User: How does the starting nanobody sit on this target, an Rrf2 family transcriptional regulator from unclassified Candidatus Omnitrophota?

Target: MKISAKTEYACQALLELALHWPKVEPVQINTIADKHKISLKFLPHILLQLKQFGYVESSRGQKGGYLLAKSPKEISLVDVVTHFNDLKIKGPVQRSKGKVGNVLAAIWEETDQVLLNHLKNINFEDIAQRERKLTKIPMYTI

Starting nanobody: QVQLQESGGGLVQPGGSLRLSCAASGTILRLHATGWYRQAPGKERELVASIAKGGSTGYAESVEGRFTISRDNVKNTLYLQMNSLKPEDTAMYYCRDARYGSWGQGTQVTVSS

This is the structural model for those sequences.
């Protein structure tokens, strides 16, 4: 499975906001960009899309900034990836239209379902908790 | 211009309950993302609970299951129902809206035997 850079940046932006949840202080765009090495040329568009999808709110009362629009428990990884049209799990052309046979098409379909079920079980609270563990346990010294 | 005023604090025994209120006034008819913060003596101010504009709630781990944040959009009022209070909940409690950066006077909650 291959995730576009745009989708990866969207997930990184959501992760940063999830790390601030449930605080109500808006997170500035420069903070998101600096922590996750995202170009300021791309990040405003990504945040706009996340707002349009209902994941993010912007606030104007405090020099502009961003918050999650809902709990990270309610933001599944599969839904985010799907909104960016990046969930492409199909294998090579040989399984399309049944030209390879029903058995192989069934196997690929089962494989796709395993990947979907895995992604469905991951929300941005899960991702934030994993990030907090990693930053408290030095990975490079183990 | 929105003004936020906290009320409902007081002295209560461990295991008791209090309901805090945060009234908004001025020309703003609807609160945005709002939350309750607290500051104990000698500690930094910390978030206790928040509610997003759309109604999704979040809680600090230390109060989850005991405190309930709610909002009345008609009255522009934020509430914090605090149950099963513990001495460590003793603090000055403040409300804040995401758009307005000023802190109010707060309301004192004291939990002691």
């Amino acid at each position: 499975m291959k995730i576009s850079a745009k989708t990866e940046y969207a997930c990184q932006a959501l992760l940063e906001l999830a790390l601030h949840w449930p605080k109500v202080e808006p997170v500035q765009i420069n903070t998101i960009a600096d922590k996750h090495k995202i170009s300021l040329k791309f990040l405003p568009h990504i945040l706009l899309q996340l707002k349009q999808f209902g994941y993010v709110e912007s606030s104007r009362g405090q020099k502009g900034g961003y918050l999650l629009a809902k709990s990270p428990k309610e933001i599944s990884l599969v839904d985010v990836v799907t909104h960016f049209n990046d969930l492409k799990i199909k294998g090579p052309v040989q399984r399309s239209k049944g030209k390879v046979g029903n058995v192989l098409a069934a196997i690929w379909e089962e494989t796709d379902q395993v990947l979907l079920n895995h992604l469905k079980n991951i929300n941005f609270e899960d991702i934030a908790q994993r990030e907090r563990k990693l930053t408290k346990i030095p990975m490079y010294t183990i | 211009q929105v003004q936020l005023q906290e009320s409902g604090g007081g002295l209560v025994q461990p295991g008791g309950s209090l309901r805090l209120s945060c009234a908004a006034s001025g020309t703003i008819l609807r609160l945005h993302a709002t939350g309750w913060y607290r500051q104990a003596p000698g500690k930094e101010r910390e978030l206790v609970a928040s509610i997003a504009k759309g109604g999704s709630t979040g809680y600090a781990e230390s109060v989850e299951g005991r405190f309930t944040i709610s909002r009345d959009n008609v009255k522009n009022t934020l509430y914090l129902q605090m149950n099963s209070l513990k001495p460590e909940d003793t603090a000055m409690y403040y409300c804040r809206d995401a758009r307005y950066g000023s802190w109010g006077q707060g309301t004192q909650v004291t939990v002691s035997s």

Model: The prediction finds no reliable placement for it. All structures and binding effects here are computed, with none measured in a laboratory. Numbering runs sequentially along each chain, without an antibody scheme. Mutations are always in the binder, and each trial modifies the best design so far, the template.

User: What does G58L in CDR2 do, together with R96M and A98Y in CDR3?

Model: The variant is predicted to bind worse. It adds hydrophobic bulk and removes a positive charge, but neither version settles on the target, so contacts offer no explanation.

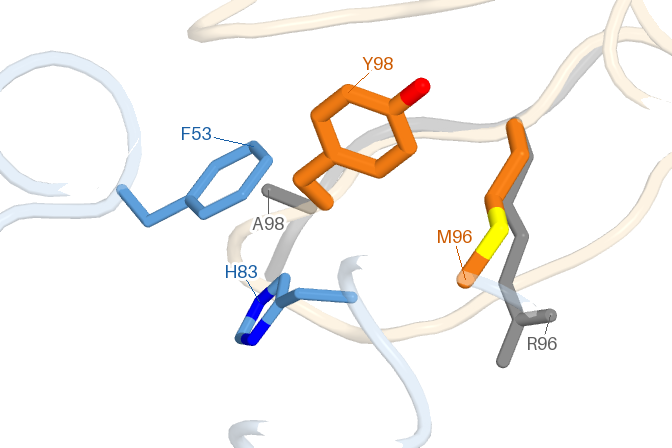
A98Y and R96M near target Phe53 and His83, with the old binder overlaid on the new pose; old side chains are gray, new ones orange and target residues blue. Each close-up shows one of several predicted models, with close polar atoms joined by dashes; the discussion ignores those that don't recur across predictions.

User: And T34V in CDR1 with S56L?

Model: Predicted binding is worse. Two hydroxyl-bearing side chains become hydrocarbons, and the placement stays uncertain.

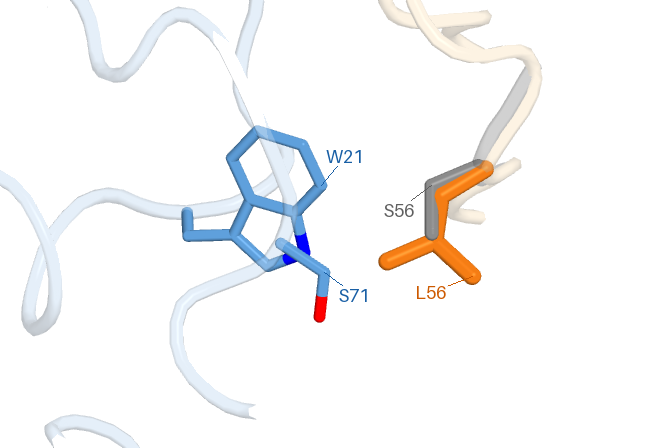
S56L near target Trp21 and Ser71, with the old binder overlaid on the new pose.

User: What about S56K and T57V in CDR2?

Model: This pair is also predicted to bind worse. The added charge and lost hydroxyls yield no dependable interface to interpret.

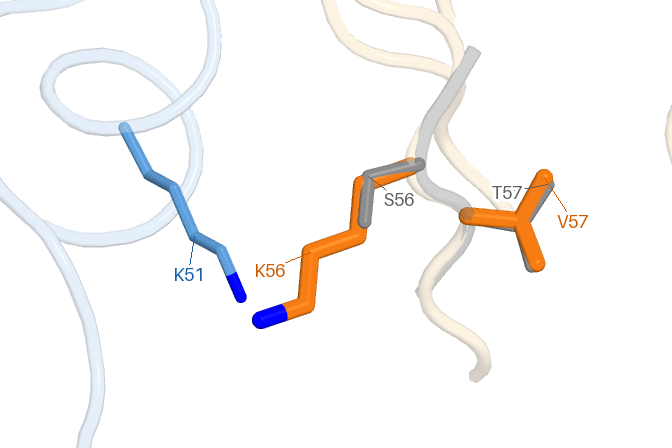
S56K and T57V near target Lys51, with the old binder overlaid on the new pose.

User: S50P with R99S?

Model: The model expects worse binding. Proline constrains the CDR2 backbone and serine removes a CDR3 charge, but without a settled pose the cause is unclear.

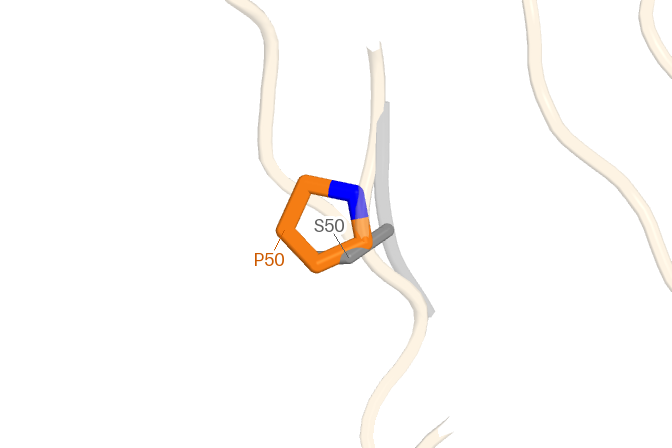
S50P, with the old binder overlaid on the new pose and no target residue close enough to draw.

User: How do G58Y and A98G fare?

Model: They are predicted to bind better, and this becomes the template. A defined pose appears, with binder Tyr58 against the target's loop residues Trp21 and Pro22, whose rings suit an aromatic partner. Binder Gly98 only grazes target Val24, Glu25 and Pro26. Losing its methyl may make room, though either mutation could drive the gain.

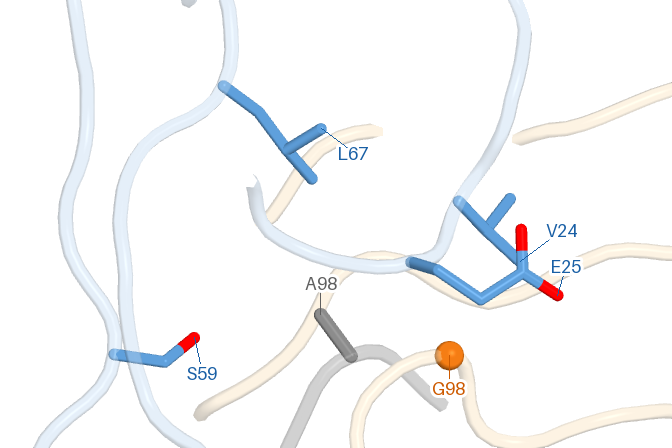
A98G with target Val24, Glu25, Ser59 and Leu67.

User: What happens with S50N and R99K?

Model: Predicted binding is far worse, and the pose dissolves. In the template, binder Ser50 lightly brushes target Pro22 and Val24, while binder Arg99 hydrogen-bonds to the backbone of target Arg60. Asparagine may crowd the loop, or lysine may miss that bond.

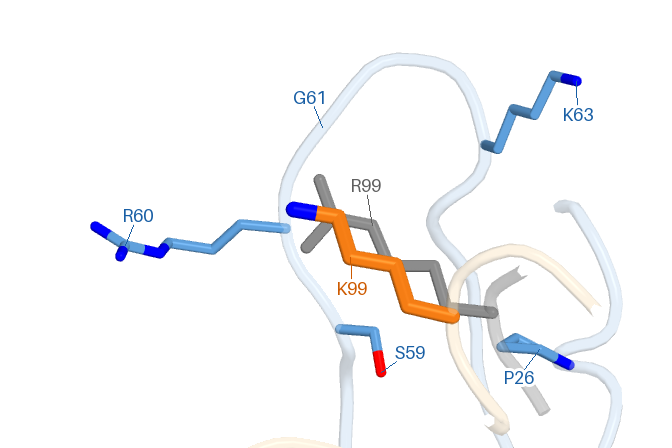
R99K overlaid on the template's pose, with target Pro26, Ser59, Arg60, Gly61 and Lys63.

User: And A33V in CDR1 with R99H?

Model: This is predicted to bind far worse, with no reliable placement. Binder Ala33 rests against target Val24, where a branched valine might fit poorly. Histidine may also be too short to replace arginine's bond to the target backbone.

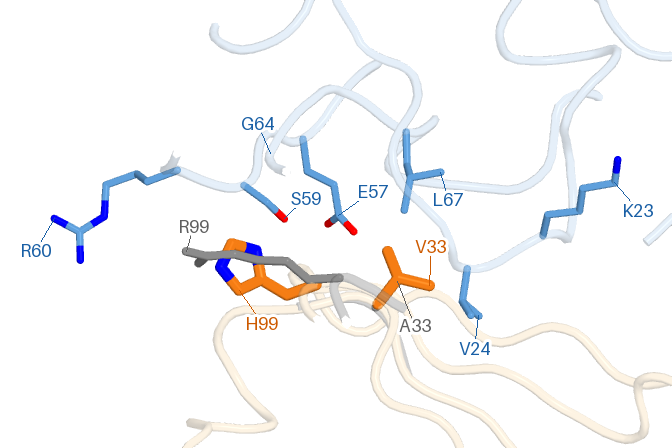
R99H and A33V overlaid on the template's pose, with target residues including Val24, Glu57 and Arg60.

User: What about K53N, S56L and Y58L, all in CDR2?

Model: Binding is expected to be far worse, and the pose is lost. In the template, binder Lys53 bonds to the target strand at Glu57 and Ser58, binder Ser56 bonds to the backbone of target Ala69, and binder Tyr58 covers target Trp21 and Pro22. Altering these anchors together leaves their separate importance unknown.

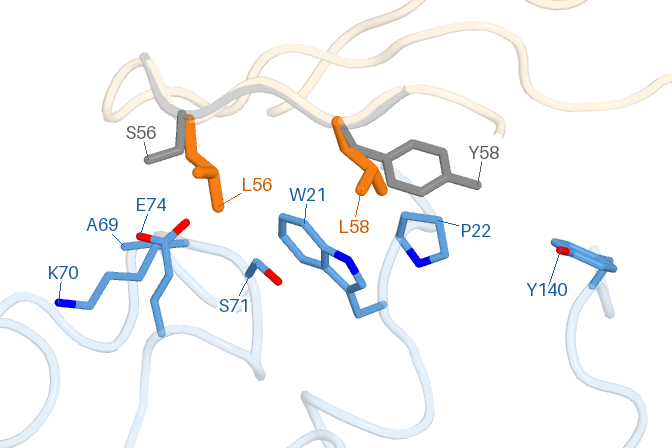
Y58L and S56L overlaid on the template's pose, with target residues including Trp21, Pro22, Ala69 and Lys70.

User: What do A33M and G54S do?

Model: The pair is predicted to bind far better and becomes the template. Where alanine reached only target Val24, binder Met33 lies against target Trp21, Pro22, Lys23, Val24 and Leu67, and its backbone bonds to target Glu57. A flexible, unbranched side chain plausibly suits this largely nonpolar patch.

Binder position 54 trades a backbone bond to target Glu57 for hydrogen bonds with the backbone of target Ala69 and contact with Lys70. Binder Lys53 leaves the strand for target Ala69, while binder His32 gains a bond to target Glu57. The credit belongs to the pair.

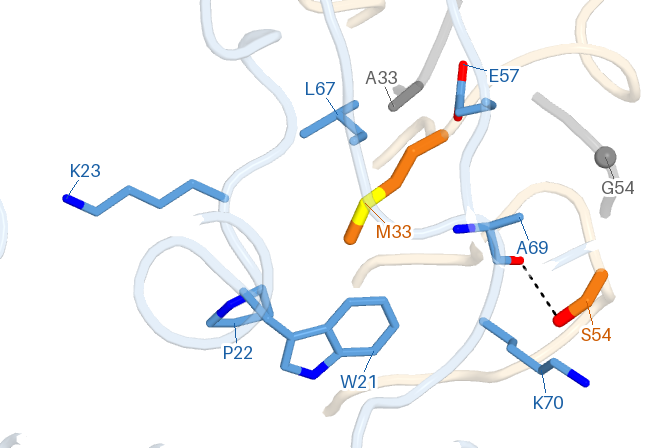
A33M and G54S with target residues including Trp21, Pro22, Glu57, Leu67 and Ala69.

User: How about L31H, K53L and Y58F?

Model: Predicted binding is worse, although the contacts hardly change. Binder position 31 still skims target Glu57, position 53 meets target Ala69, and position 58 meets target Pro22. The lost lysine charge or tyrosine hydroxyl might matter, but the contacts do not show why.

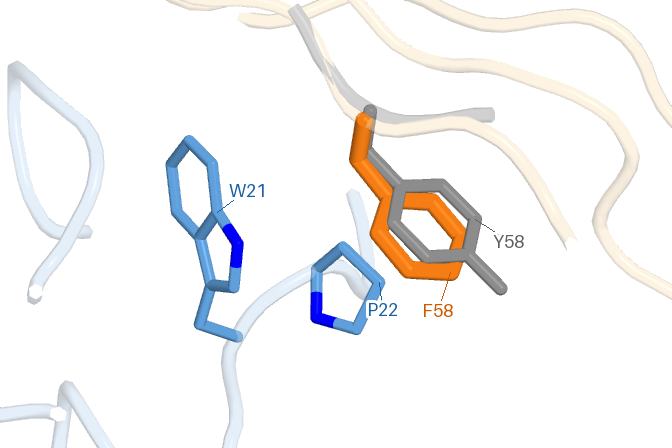
Y58F with target Trp21 and Pro22.

User: And S54D with S56M?

Model: The variant is predicted to bind worse, and the pose shifts. Binder Asp54 loses serine's bonds to target Ala69 and sits near target Glu74, probably repelling it. In this template, binder Ser56 bonds to target Glu74 and the Ser71 backbone, whereas methionine finds no lasting partner. The shift also brings binder Arg99 near the like-charged target Arg60.

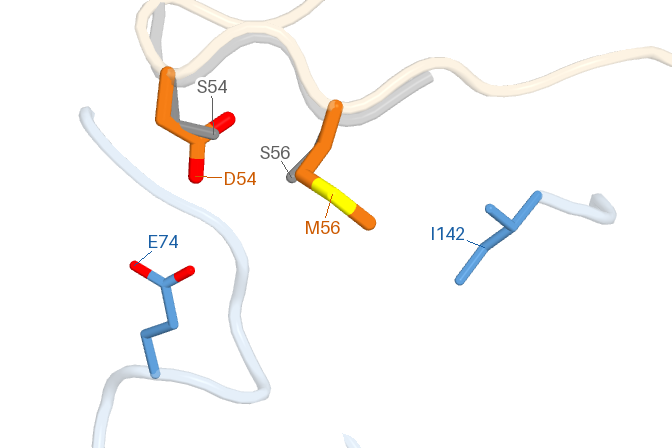
S56M and S54D near target Glu74 and Ile142, with the old binder overlaid on the new pose.

User: What comes of L31M, A52T and S56T?

Model: The model predicts worse binding. Binder Thr52 keeps alanine's contact with target Trp21 and adds bonds to target Glu57 and Ala69. Binder Thr56 also bonds to target Ala69, giving up Ser71 and Glu74, and binder Met31 loses leucine's faint contact. Meanwhile, binder His32 and Met33 lose their bonds to target Glu57. The new hydrogen bonds seem to displace a more favorable arrangement.

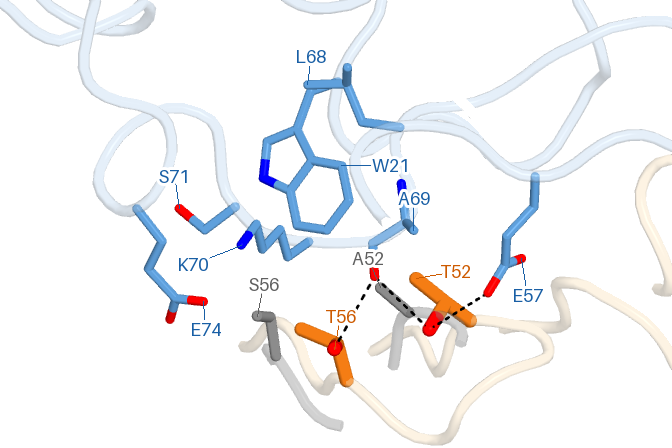
S56T and A52T with target residues including Trp21, Glu57, Ala69 and Glu74.

User: A52D with R96H?

Model: Predicted binding is far worse, with no settled pose. Binder Ala52 lies against target Trp21, where burying a carboxylate would likely be costly. Binder Arg96 touches target Val24 and forms a salt bridge with Glu25, which the shorter, mostly neutral histidine would struggle to reproduce.

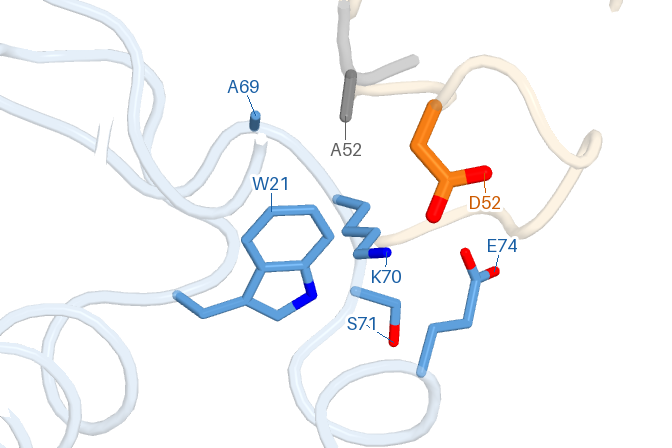
A52D with target Trp21, Ala69, Lys70, Ser71 and Glu74.

User: What about L31K and G35W in CDR1?

Model: These are predicted to bind far worse, leaving the placement uncertain. Binder Leu31 and Gly35 only graze target Glu57 and Val24, respectively. Tryptophan may not fit where glycine sat, though the lysine's effect cannot be separated.

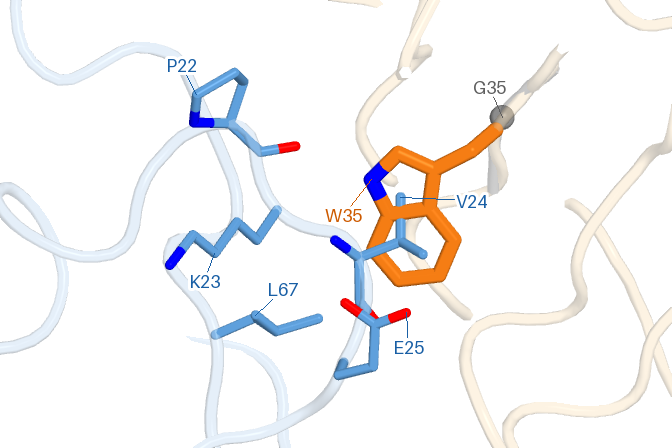
G35W overlaid on the template's pose, with target Pro22, Lys23, Val24, Glu25 and Leu67.

User: And R30S, S56D and R99K?

Model: This variant is predicted to bind better and becomes the template. Binder position 30 has no lasting contact either way. Binder Asp56 keeps serine's contacts with target Lys70 and Ser71 but loses the Glu74 bond; its charge may complement that lysine. Binder Lys99 bonds through its backbone to target Ser59, which arginine simply touched. R99K also appeared in the unfavorable S50N trial, so its partners or the template seem to matter.

Binder Tyr37 and Arg96 gain bonds to the backbone of target Val24, while Arg96 loses its salt bridge. No single mutation can take the credit.

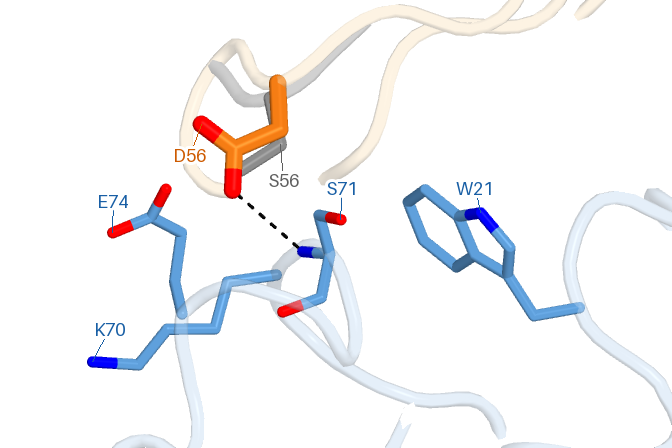
S56D with target Trp21, Lys70, Ser71 and Glu74.

User: Which design is best overall, and what does this target want?

Model: The best carries R30S, A33M, G54S, S56D, G58Y, A98G and R99K. It is predicted to bind far better than the start, with a confidently modelled interface.

Final nanobody: QVQLQESGGGLVQPGGSLRLSCAASGTILSLHMTGWYRQAPGKERELVASIAKSGDTYYAESVEGRFTISRDNVKNTLYLQMNSLKPEDTAMYYCRDGKYGSWGQGTQVTVSS

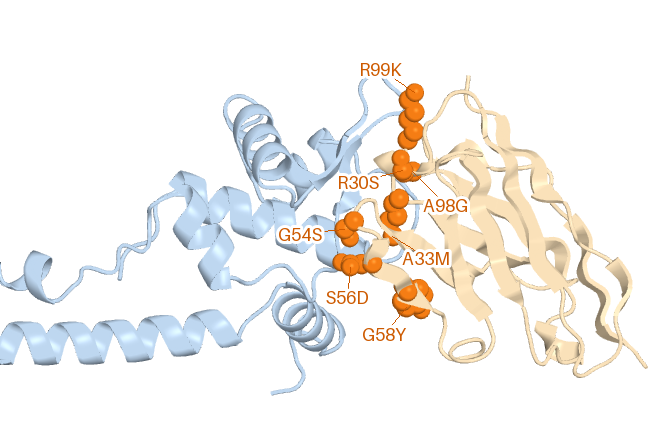
The final complex, with the target pale blue, the binder pale orange and side chains differing from the start as orange spheres.

The predictions favor covering the target loop from Trp21 to Val24 with flexible, nonpolar Met33, aromatic Tyr58 and small Ala52, supported by framework Tyr37 and Leu47. They favor short polar side chains at binder positions 54 and 56, bonding to the target backbone at Ala69 and Ser71. Binder Ser50 and Arg96 bond to the backbone at target Pro22 and Val24, while binder His32 holds target Glu57. In CDR3, Lys99 meets target Ser59, and Tyr100 rests against target Lys63 and Gly64.

They disfavor variants with bulk at binder position 35, aspartate at 52 or 54, large hydrophobic residues at 56, or a replacement for Arg96. Since mutations always came in groups, these preferences remain inferences about each position.